User: The target is the C2 domain of Xenopus tropicalis protein WWC2, and the binder is an 87-residue minibinder.

Target sequence: GAAQAQLILRYDSGNSSFVIIIVKARNNLSYVQFGSRIYFRVAVLPSSNDTSCLFRTKVYPATESVLFNELFRVSISQTTLQQKTLRVDMCSVGKTHREDCLAGTQISLADFSFSNDVHTQWY

Starting binder: MTRAERSVRFVREILEQLLEQGDPDDADTIEYYRNVLAMVEVNLERVRAGLPDRTVRAPGATDEQFAAARAAYLEIFGLPPDSNLDQ

Computed backbone of the complex, before any changes:
């Protein structure tokens, strides 16, 4: 099967913040060799000059399943967030330090619930 | 709602979703958040008794379990490090 990432998404209305947790990745060896260096890039697009919307995880050696549990927080209003798309890409770093993004997904935030509901899903 | 209360609610909701989904690949993730839950529940009881909101060791937690739960708590909720962490 294809590589997947498990995400937890939540809008924290008390702090006007979108919270993204990159929990875990599975089936990673469908795209990279065992022990290759992988990480995720996370972006809330289109970017705003006022808000940091681009993140990356730490880098780990690839196995079939890698636990990240890394949290990213974006300061953003609910109405602005609903005009954005979440982009999550699995990337590798080669011996020459060249970075290649291998697989990715886009998640529309137009229908995202803002009742402080937590959304846990494999993507 | 206090931070301690929000912490327990958030972690419980994550666990409920993982358990409802029933994915066998979630076992270590479930264990991770169960450890976080144990810690935030102890903190909530302390806060209700008038003590400061801090990362505390849950009863029976190993050093490794406490370290993981503390790291998760600080990271998930964007909290500054708690200087009174070890007993």
């Amino acid at each position: 099967g294809a590589a997947q990432a498990q995400l937890i998404l939540r809008y924290d209305s008390g702090n006007s913040s979108f919270v993204i947790i990159i929990v875990k990745a599975r089936n990673n060896l469908s795209y990279v060799q065992f022990g290759s260096r992988i990480y995720f890039r996370v972006a809330v697009l289109p970017s705003s000059n006022d808000t940091s919307c681009l993140f990356r995880t730490k880098v780990y050696p690839a196995t079939e399943s890698v636990l990240f549990n890394e949290l990213f927080r974006v300061s953003i209003s609910q109405t602005t967030l609903q005009q954005k798309t979440l982009r999550v890409d699995m990337c590798s770093v080669g011996k020459t330090h060249r970075e290649d993004c291998l697989a990715g997904t886009q998640i529309s935030l137009a229908d995202f619930s803002f009742s402080n509901d937590v959304h846990t899903q494999w993507y | 709602m206090t931070r301690a209360e929000r912490s327990v609610r958030f972690v419980r909701e994550i666990l409920e979703q993982l358990l409802e989904q029933g994915d066998p690949d979630d076992a270590d993730t479930i264990e991770y958040y169960r450890n976080v839950l144990a810690m935030v529940e102890v903190n909530l009881e302390r806060v209700r008794a008038g003590l400061p909101d801090r990362t505390v060791r849950a009863p029976g937690a190993t050093d490794e379990q406490f370290a993981a739960a503390r790291a998760a708590y600080l990271e998930i909720f964007g909290l500054p490090p708690d200087s009174n962490l070890d007993q």

Where do they meet?

Advisor: The site is a face of beta strands, where the target's hydrophobic Ile8, Ile21, Val23 and Val118 lie among polar and charged residues such as Gln6, Lys24, Arg26, Asp117 and Thr120. Three binder helices and a loop contact it. All structures and binding changes here are computed, not measured. Each mutant is compared with the parent sequence, meaning the best design so far.

User: Should I prioritize I14F when choosing which binders to make?

Advisor: No, predicted binding falls sharply. The binder's Ile14, in helix 1, rests against target Ile8, and with phenylalanine the binder cannot be placed reliably. The ring is probably too bulky for this spot.

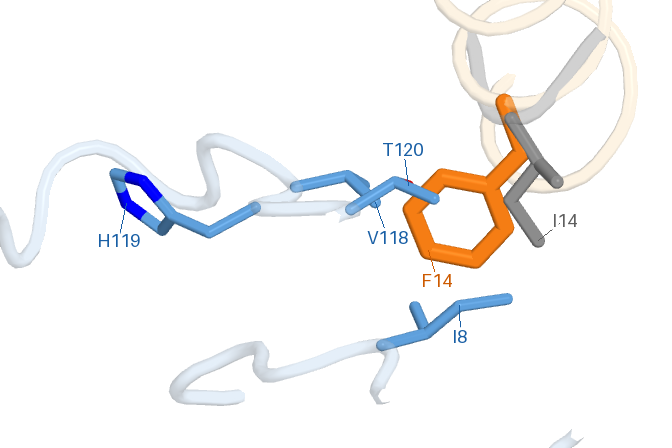
I14F is overlaid on the parent's pose near target Ile8, Val118 and Thr120, with the old side chain gray, the new one orange and target residues blue. Here and below, any dashes link polar atoms that lie close in one sampled model; only those that persist from model to model count as bonds in the text.

User: If T29L were made, would binding suffer?

Advisor: Yes, it is predicted to suffer badly. The binder's Thr29, in helix 2, sits against target Val23, and the mutant has no dependable binding mode. Leucine suits a hydrophobic neighbour in principle, but may need more room than it has here.

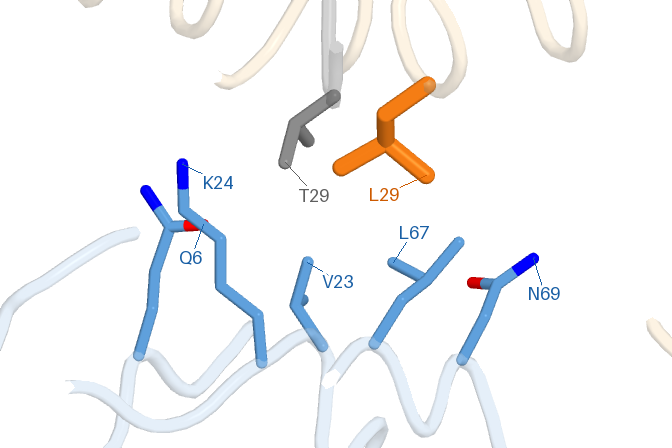
T29L is shown with target Gln6, Val23 and Lys24.

User: Is the mutant with E13V and D25P predicted to bind more strongly?

Advisor: No, it is predicted to bind far more weakly, and its position becomes uncertain. In the parent sequence, Glu13 hydrogen-bonds to the backbone of target Val118, while binder Asp25 makes a salt bridge with target Arg26 and a backbone hydrogen bond to target Lys24. Both carboxylates disappear together, so neither substitution can be blamed alone.

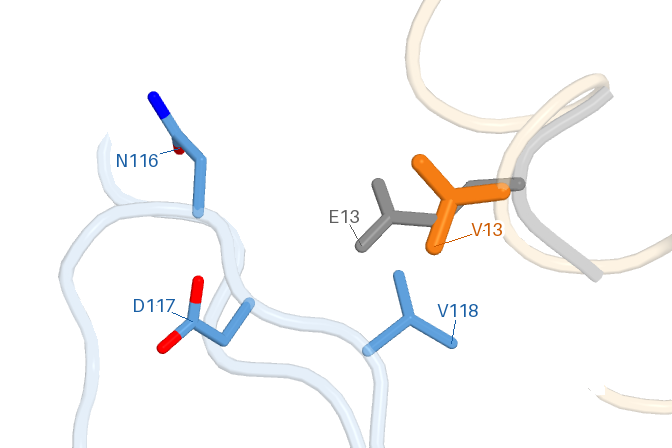
E13V is shown with target Asn116, Asp117 and Val118.

User: Predict the effect of E13D on complex formation.

Advisor: It is predicted to be essentially unaffected, so the parent sequence stays. The shorter helix 1 side chain still touches target Val118 and no longer crowds the like charge of target Asp117. However, its hydrogen bond is lost, as is the salt bridge from binder Asp28 to target Lys24. These effects may cancel.

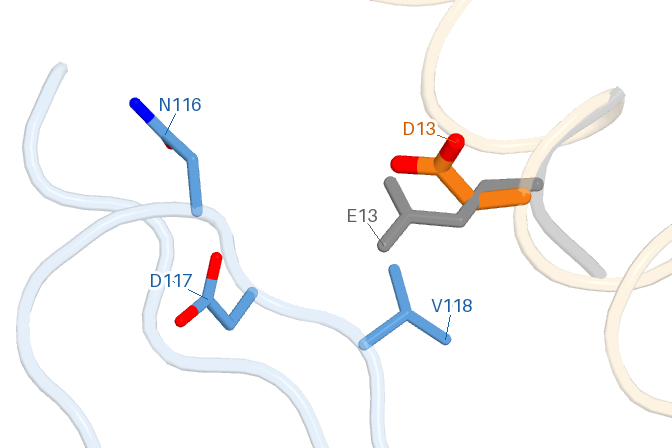
E13D is shown beside target Asp117 and Val118.

User: Does Y33S tend to improve or spoil binding?

Advisor: It is expected to spoil it severely. The binder's Tyr33, in helix 2, leans on target Ile8 and hydrogen-bonds to target Asn69. Serine keeps a hydroxyl but probably cannot reach either partner, and no convincing complex emerges.

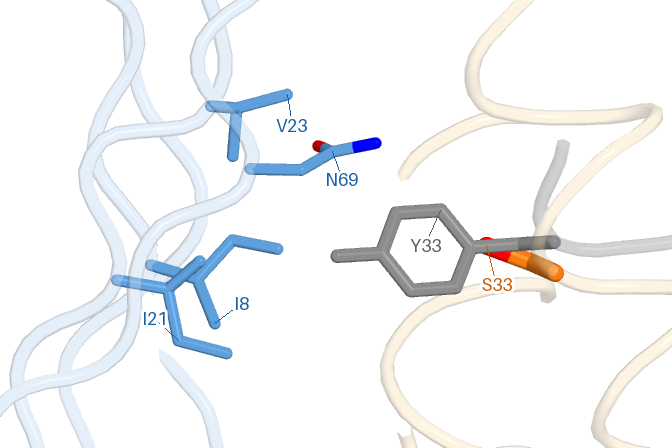
Y33S is shown with target Ile8, Ile21, Val23 and Asn69.

User: Should I prioritize Y32L?

Advisor: No, deprioritize it; computed binding drops steeply. The binder's Tyr32 lies against target Asn69, and with leucine the docking becomes unreliable. A flat ring may cover this polar surface better, though that contact hardly explains so large a loss.

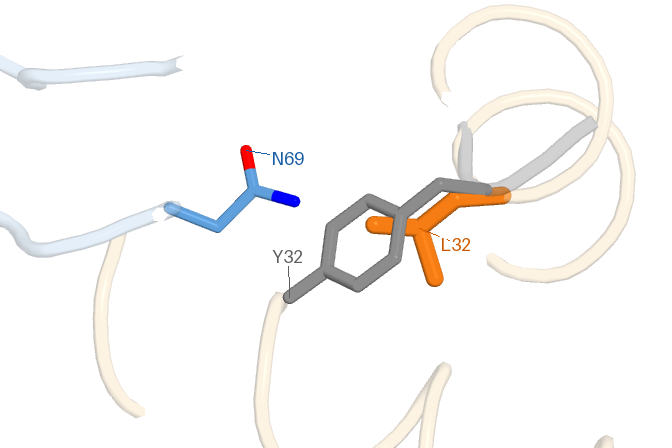
Y32L is overlaid on the parent's pose beside target Asn69.

User: If E13Y and I14Y were made together, would binding suffer?

Advisor: Yes, predicted binding suffers greatly. The original helix 1 residues contact target Val118 and Ile8 respectively, whereas the mutant finds no trustworthy placement. Crowding would agree with the I14F result, but this pair does not separate the two effects.

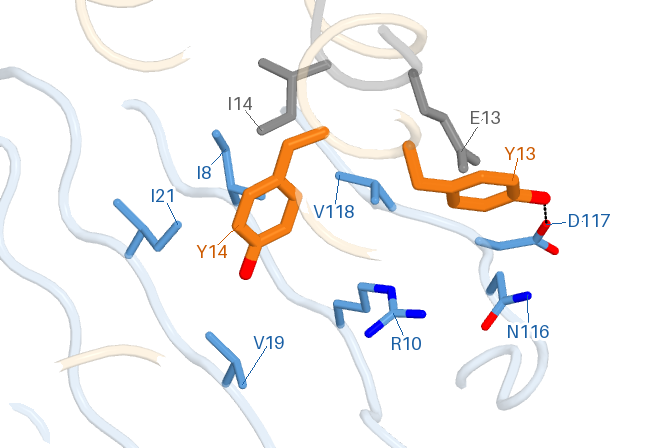
E13Y and I14Y are shown with target Ile8, Arg10, Asp117 and Val118.

User: Is the Q17Y mutant predicted to bind more strongly?

Advisor: No, its modelled binding is much weaker. The binder's Gln17, in helix 1, hydrogen-bonds to the backbone of target Val118 and Thr120, and to the latter's side chain. An amide can donate and accept hydrogen bonds through separate atoms, an arrangement tyrosine presumably cannot copy. The mutant has no well-defined pose.

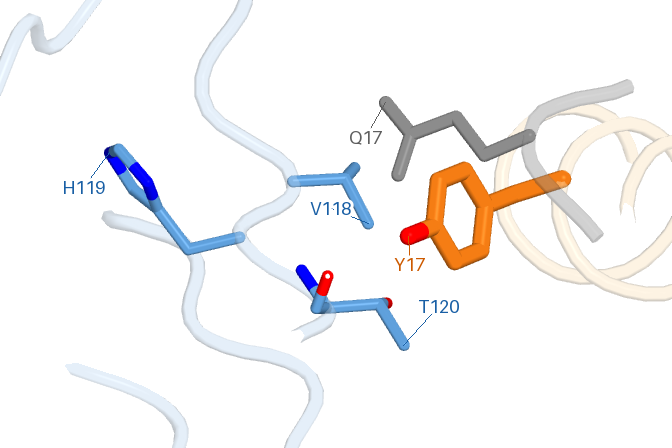
Q17Y is shown with target Val118, His119 and Thr120.

User: Predict the effect of E13K on complex formation.

Advisor: Complex formation is predicted to be favoured, and this mutant becomes the parent sequence. Lysine keeps the contact with target Val118 but hydrogen-bonds to the backbone of target Asn116 instead. Elsewhere, binder Thr29 gains a hydrogen bond to target Gln6, and binder Ile76 leaves target Leu71. Aspartate also eased the repulsion from target Asp117, without benefit, so lysine's positive charge or reach may be what helps.

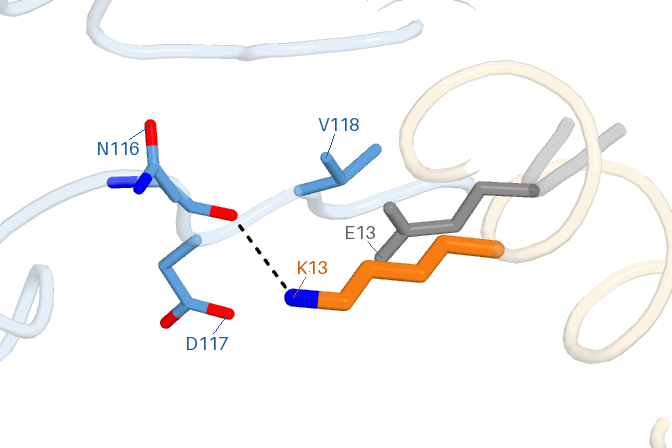
E13K is shown with target Asn116, Asp117 and Val118.

User: Does Y33V improve or spoil binding?

Advisor: It is predicted to spoil it badly. In this parent sequence, Tyr33 still meets target Ile8, although its hydrogen bond is absent. Valine leaves the complex poorly defined. Together with serine, this suggests that the ring's size matters, and neither a hydroxyl nor hydrophobicity suffices.

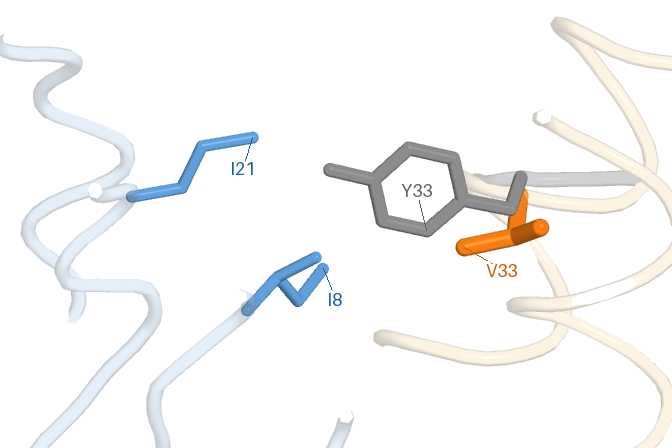
Y33V is overlaid on the parent's pose near target Ile8 and Ile21.

User: Is E75K worth prioritizing?

Advisor: There is no particular reason to; predicted binding is about the same, and the substitution is not kept. The binder's Glu75, in helix 3, touches target Leu71 and hydrogen-bonds through its backbone to target Arg73. Lysine retains only the first contact, and binder Thr29 loses its bond to target Gln6. Either side chain's aliphatic stem may serve against the leucine.

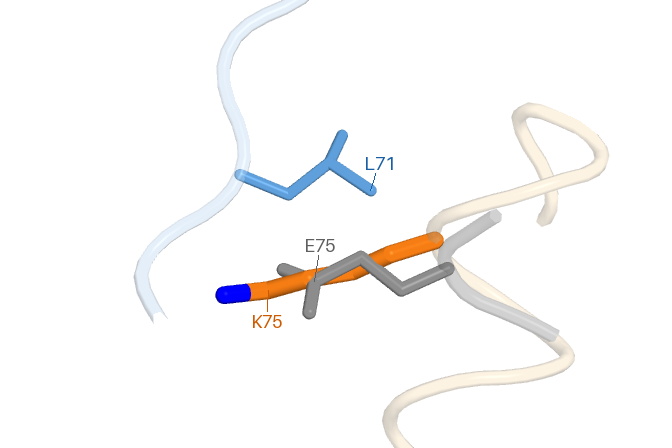
E75K is shown beside target Leu71.

User: If I14V were made, would binding suffer?

Advisor: No, predicted binding improves greatly, and I14V joins E13K in the parent sequence. Valine keeps the contact with target Ile8 while being one carbon smaller, and binder Thr29 gains a hydrogen bond to target Lys24. Given how the aromatic replacements fare, a compact side chain plausibly lets the helices settle better against the strands.

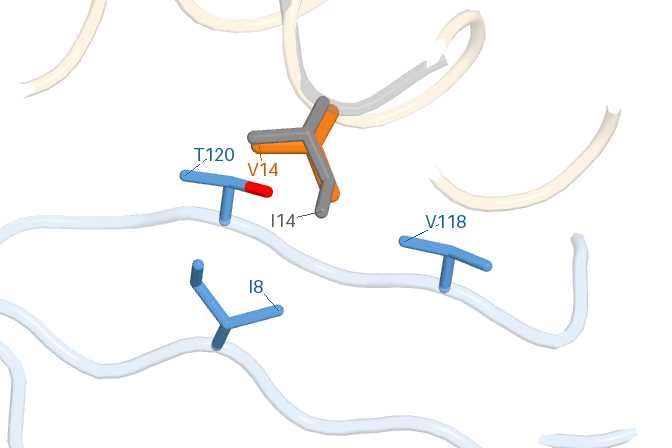
I14V is shown with target Ile8, Val118 and Thr120.

User: Is the mutant with Q17N and D23M predicted to bind more strongly?

Advisor: No, far weaker binding is expected, with no reliable arrangement of the two chains. Asparagine shortens the amide's reach toward target Val118 and Thr120, while methionine removes the charge that pairs the binder's loop residue Asp23 with target Arg26. Either or both could be responsible.

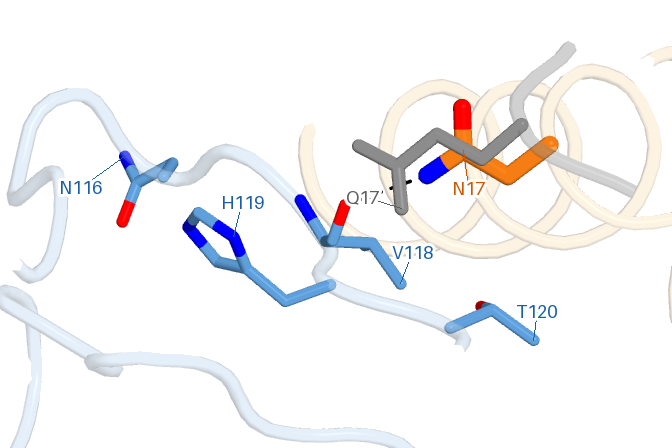
Q17N is shown with target Val118, His119 and Thr120.

User: What does F10Q do to complex formation?

Advisor: Complex formation is predicted to be strongly disfavoured. The binder's Phe10, in helix 1, spans target Ile8, Arg10 and Val118. Glutamine still touches the valine and hydrogen-bonds to the arginine, but gives up the isoleucine. Binder Thr29 also loses its bonds to target Gln6 and Lys24. A new polar contact apparently cannot replace the ring's hydrophobic coverage.

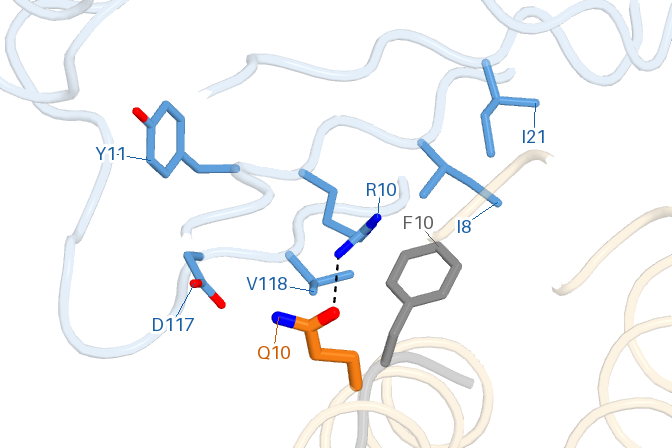
F10Q is shown with target Ile8, Arg10 and Val118.

User: Does T29L improve or spoil binding in the current parent sequence?

Advisor: It again spoils predicted binding severely, leaving the pose in doubt. Binder Thr29 now hydrogen-bonds to target Gln6 and Lys24, which leucine's side chain cannot do. The loss in both backgrounds suggests a preference for something small and polar.

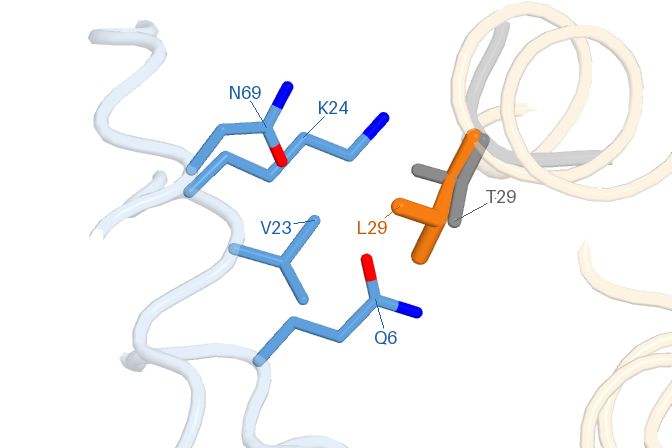
T29L is overlaid on the parent's pose near target Gln6, Val23 and Lys24.

User: Should I prioritize Y32L combined with E75K?

Advisor: No, computed binding falls a long way. Binder residue 32 only grazes target Asn69, before and after. Binder residue 75 loses its backbone bond to target Arg73 and merely brushes target Phe68, Asn69 and Leu71. The links from binder Asp28 to target Lys24 and from binder Thr29 to target Gln6 also go. The earlier single mutants point to Y32L as the likelier cause, though its own contact does not show why.

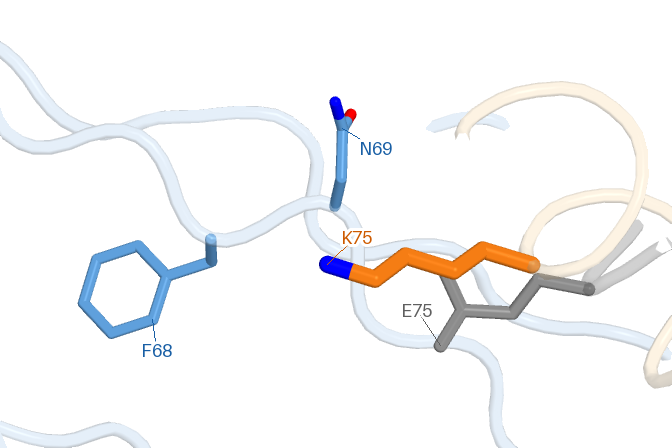
E75K is shown near target Phe68 and Asn69, with the parent binder overlaid on the new pose.

User: If E75K and F77N were made together, would binding suffer?

Advisor: No, it is predicted to improve, and both helix 3 substitutions enter the parent sequence. Binder Lys75 keeps the contacts with target Leu71 and Arg73 and adds a hydrogen bond to the backbone of target Asn69. Binder Asn77 gives up phenylalanine's contact with target Arg10 but retains its backbone bond to target Asn15.

In helix 1, binder Arg6 gains a salt bridge with target Asp12 and a contact with target Gly14, while binder Arg9 bonds to the backbone of target Phe114. This suggests a subtle reseating. E75K alone is neutral in an earlier parent sequence and F77N never appears alone, so the gain belongs to the pair.

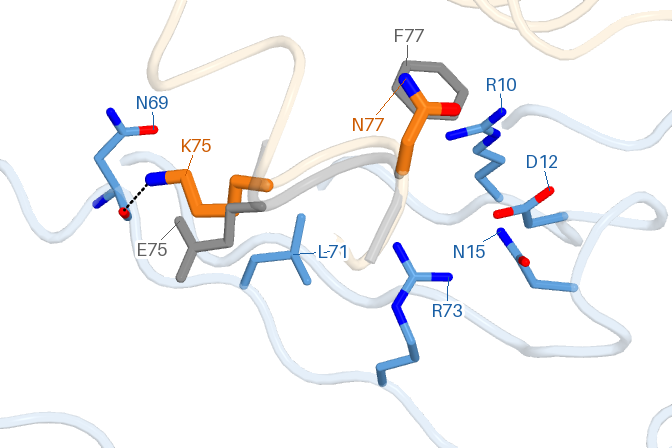
E75K and F77N are shown with target Arg10, Asn15, Asn69, Leu71 and Arg73.

User: Is the D26P mutant predicted to bind more strongly?

Advisor: No, it is predicted to bind much more weakly. The binder's Asp26, in helix 2, hydrogen-bonds to target Gln6 and Trp122, whereas proline only skims target Lys24. Contacts appear elsewhere with target Ile21, Gln6 and Leu67, but those just gained by binder Arg6 and Arg9 vanish. Losing the carboxylate and constraining the backbone may shift the whole binder.

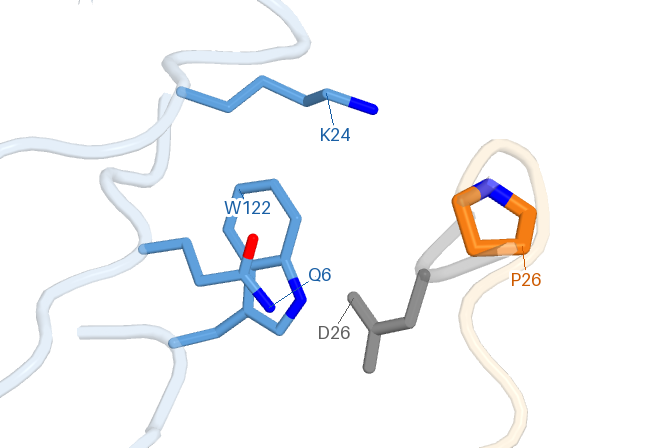
D26P is shown with target Gln6, Lys24 and Trp122.

User: Which design ranks best overall?

Advisor: The mutant carrying E13K, I14V, E75K and F77N does. Its predicted binding is far better than the starting binder's, and its interface is modelled with confidence.

Final binder: MTRAERSVRFVRKVLEQLLEQGDPDDADTIEYYRNVLAMVEVNLERVRAGLPDRTVRAPGATDEQFAAARAAYLKINGLPPDSNLDQ

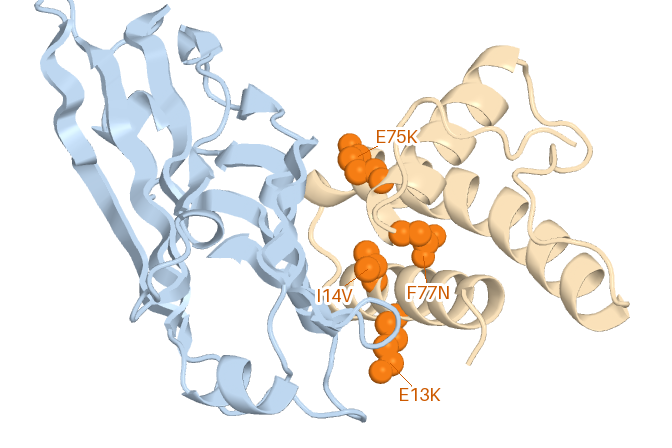
The final complex is shown with the target pale blue, the binder pale orange and the side chains that differ from the start as orange spheres.

User: What does this target want from a binder?

Advisor: Around target Ile8, the predictions favour carefully sized hydrophobic residues: the binder's aromatic Phe10 and Tyr33, with compact Val14. They also favour keeping binder Gln17 against target Val118 and Thr120, binder Asp26 against target Gln6 and Trp122, and the small, polar Thr29 in helix 2.

Charges are complementary in the best model. The binder's Arg6, Arg9 and Lys13 face target Asp12 and Asp117, while its Asp23, Asp25 and Asp28 face target Lys24 and Arg26. In helix 3, Lys75 and Asn77 are favoured together.

The predictions argue against aromatic bulk at binder positions 14 and 17, glutamine at 10, small side chains at 33, leucine at 29 or 32, and proline at 26.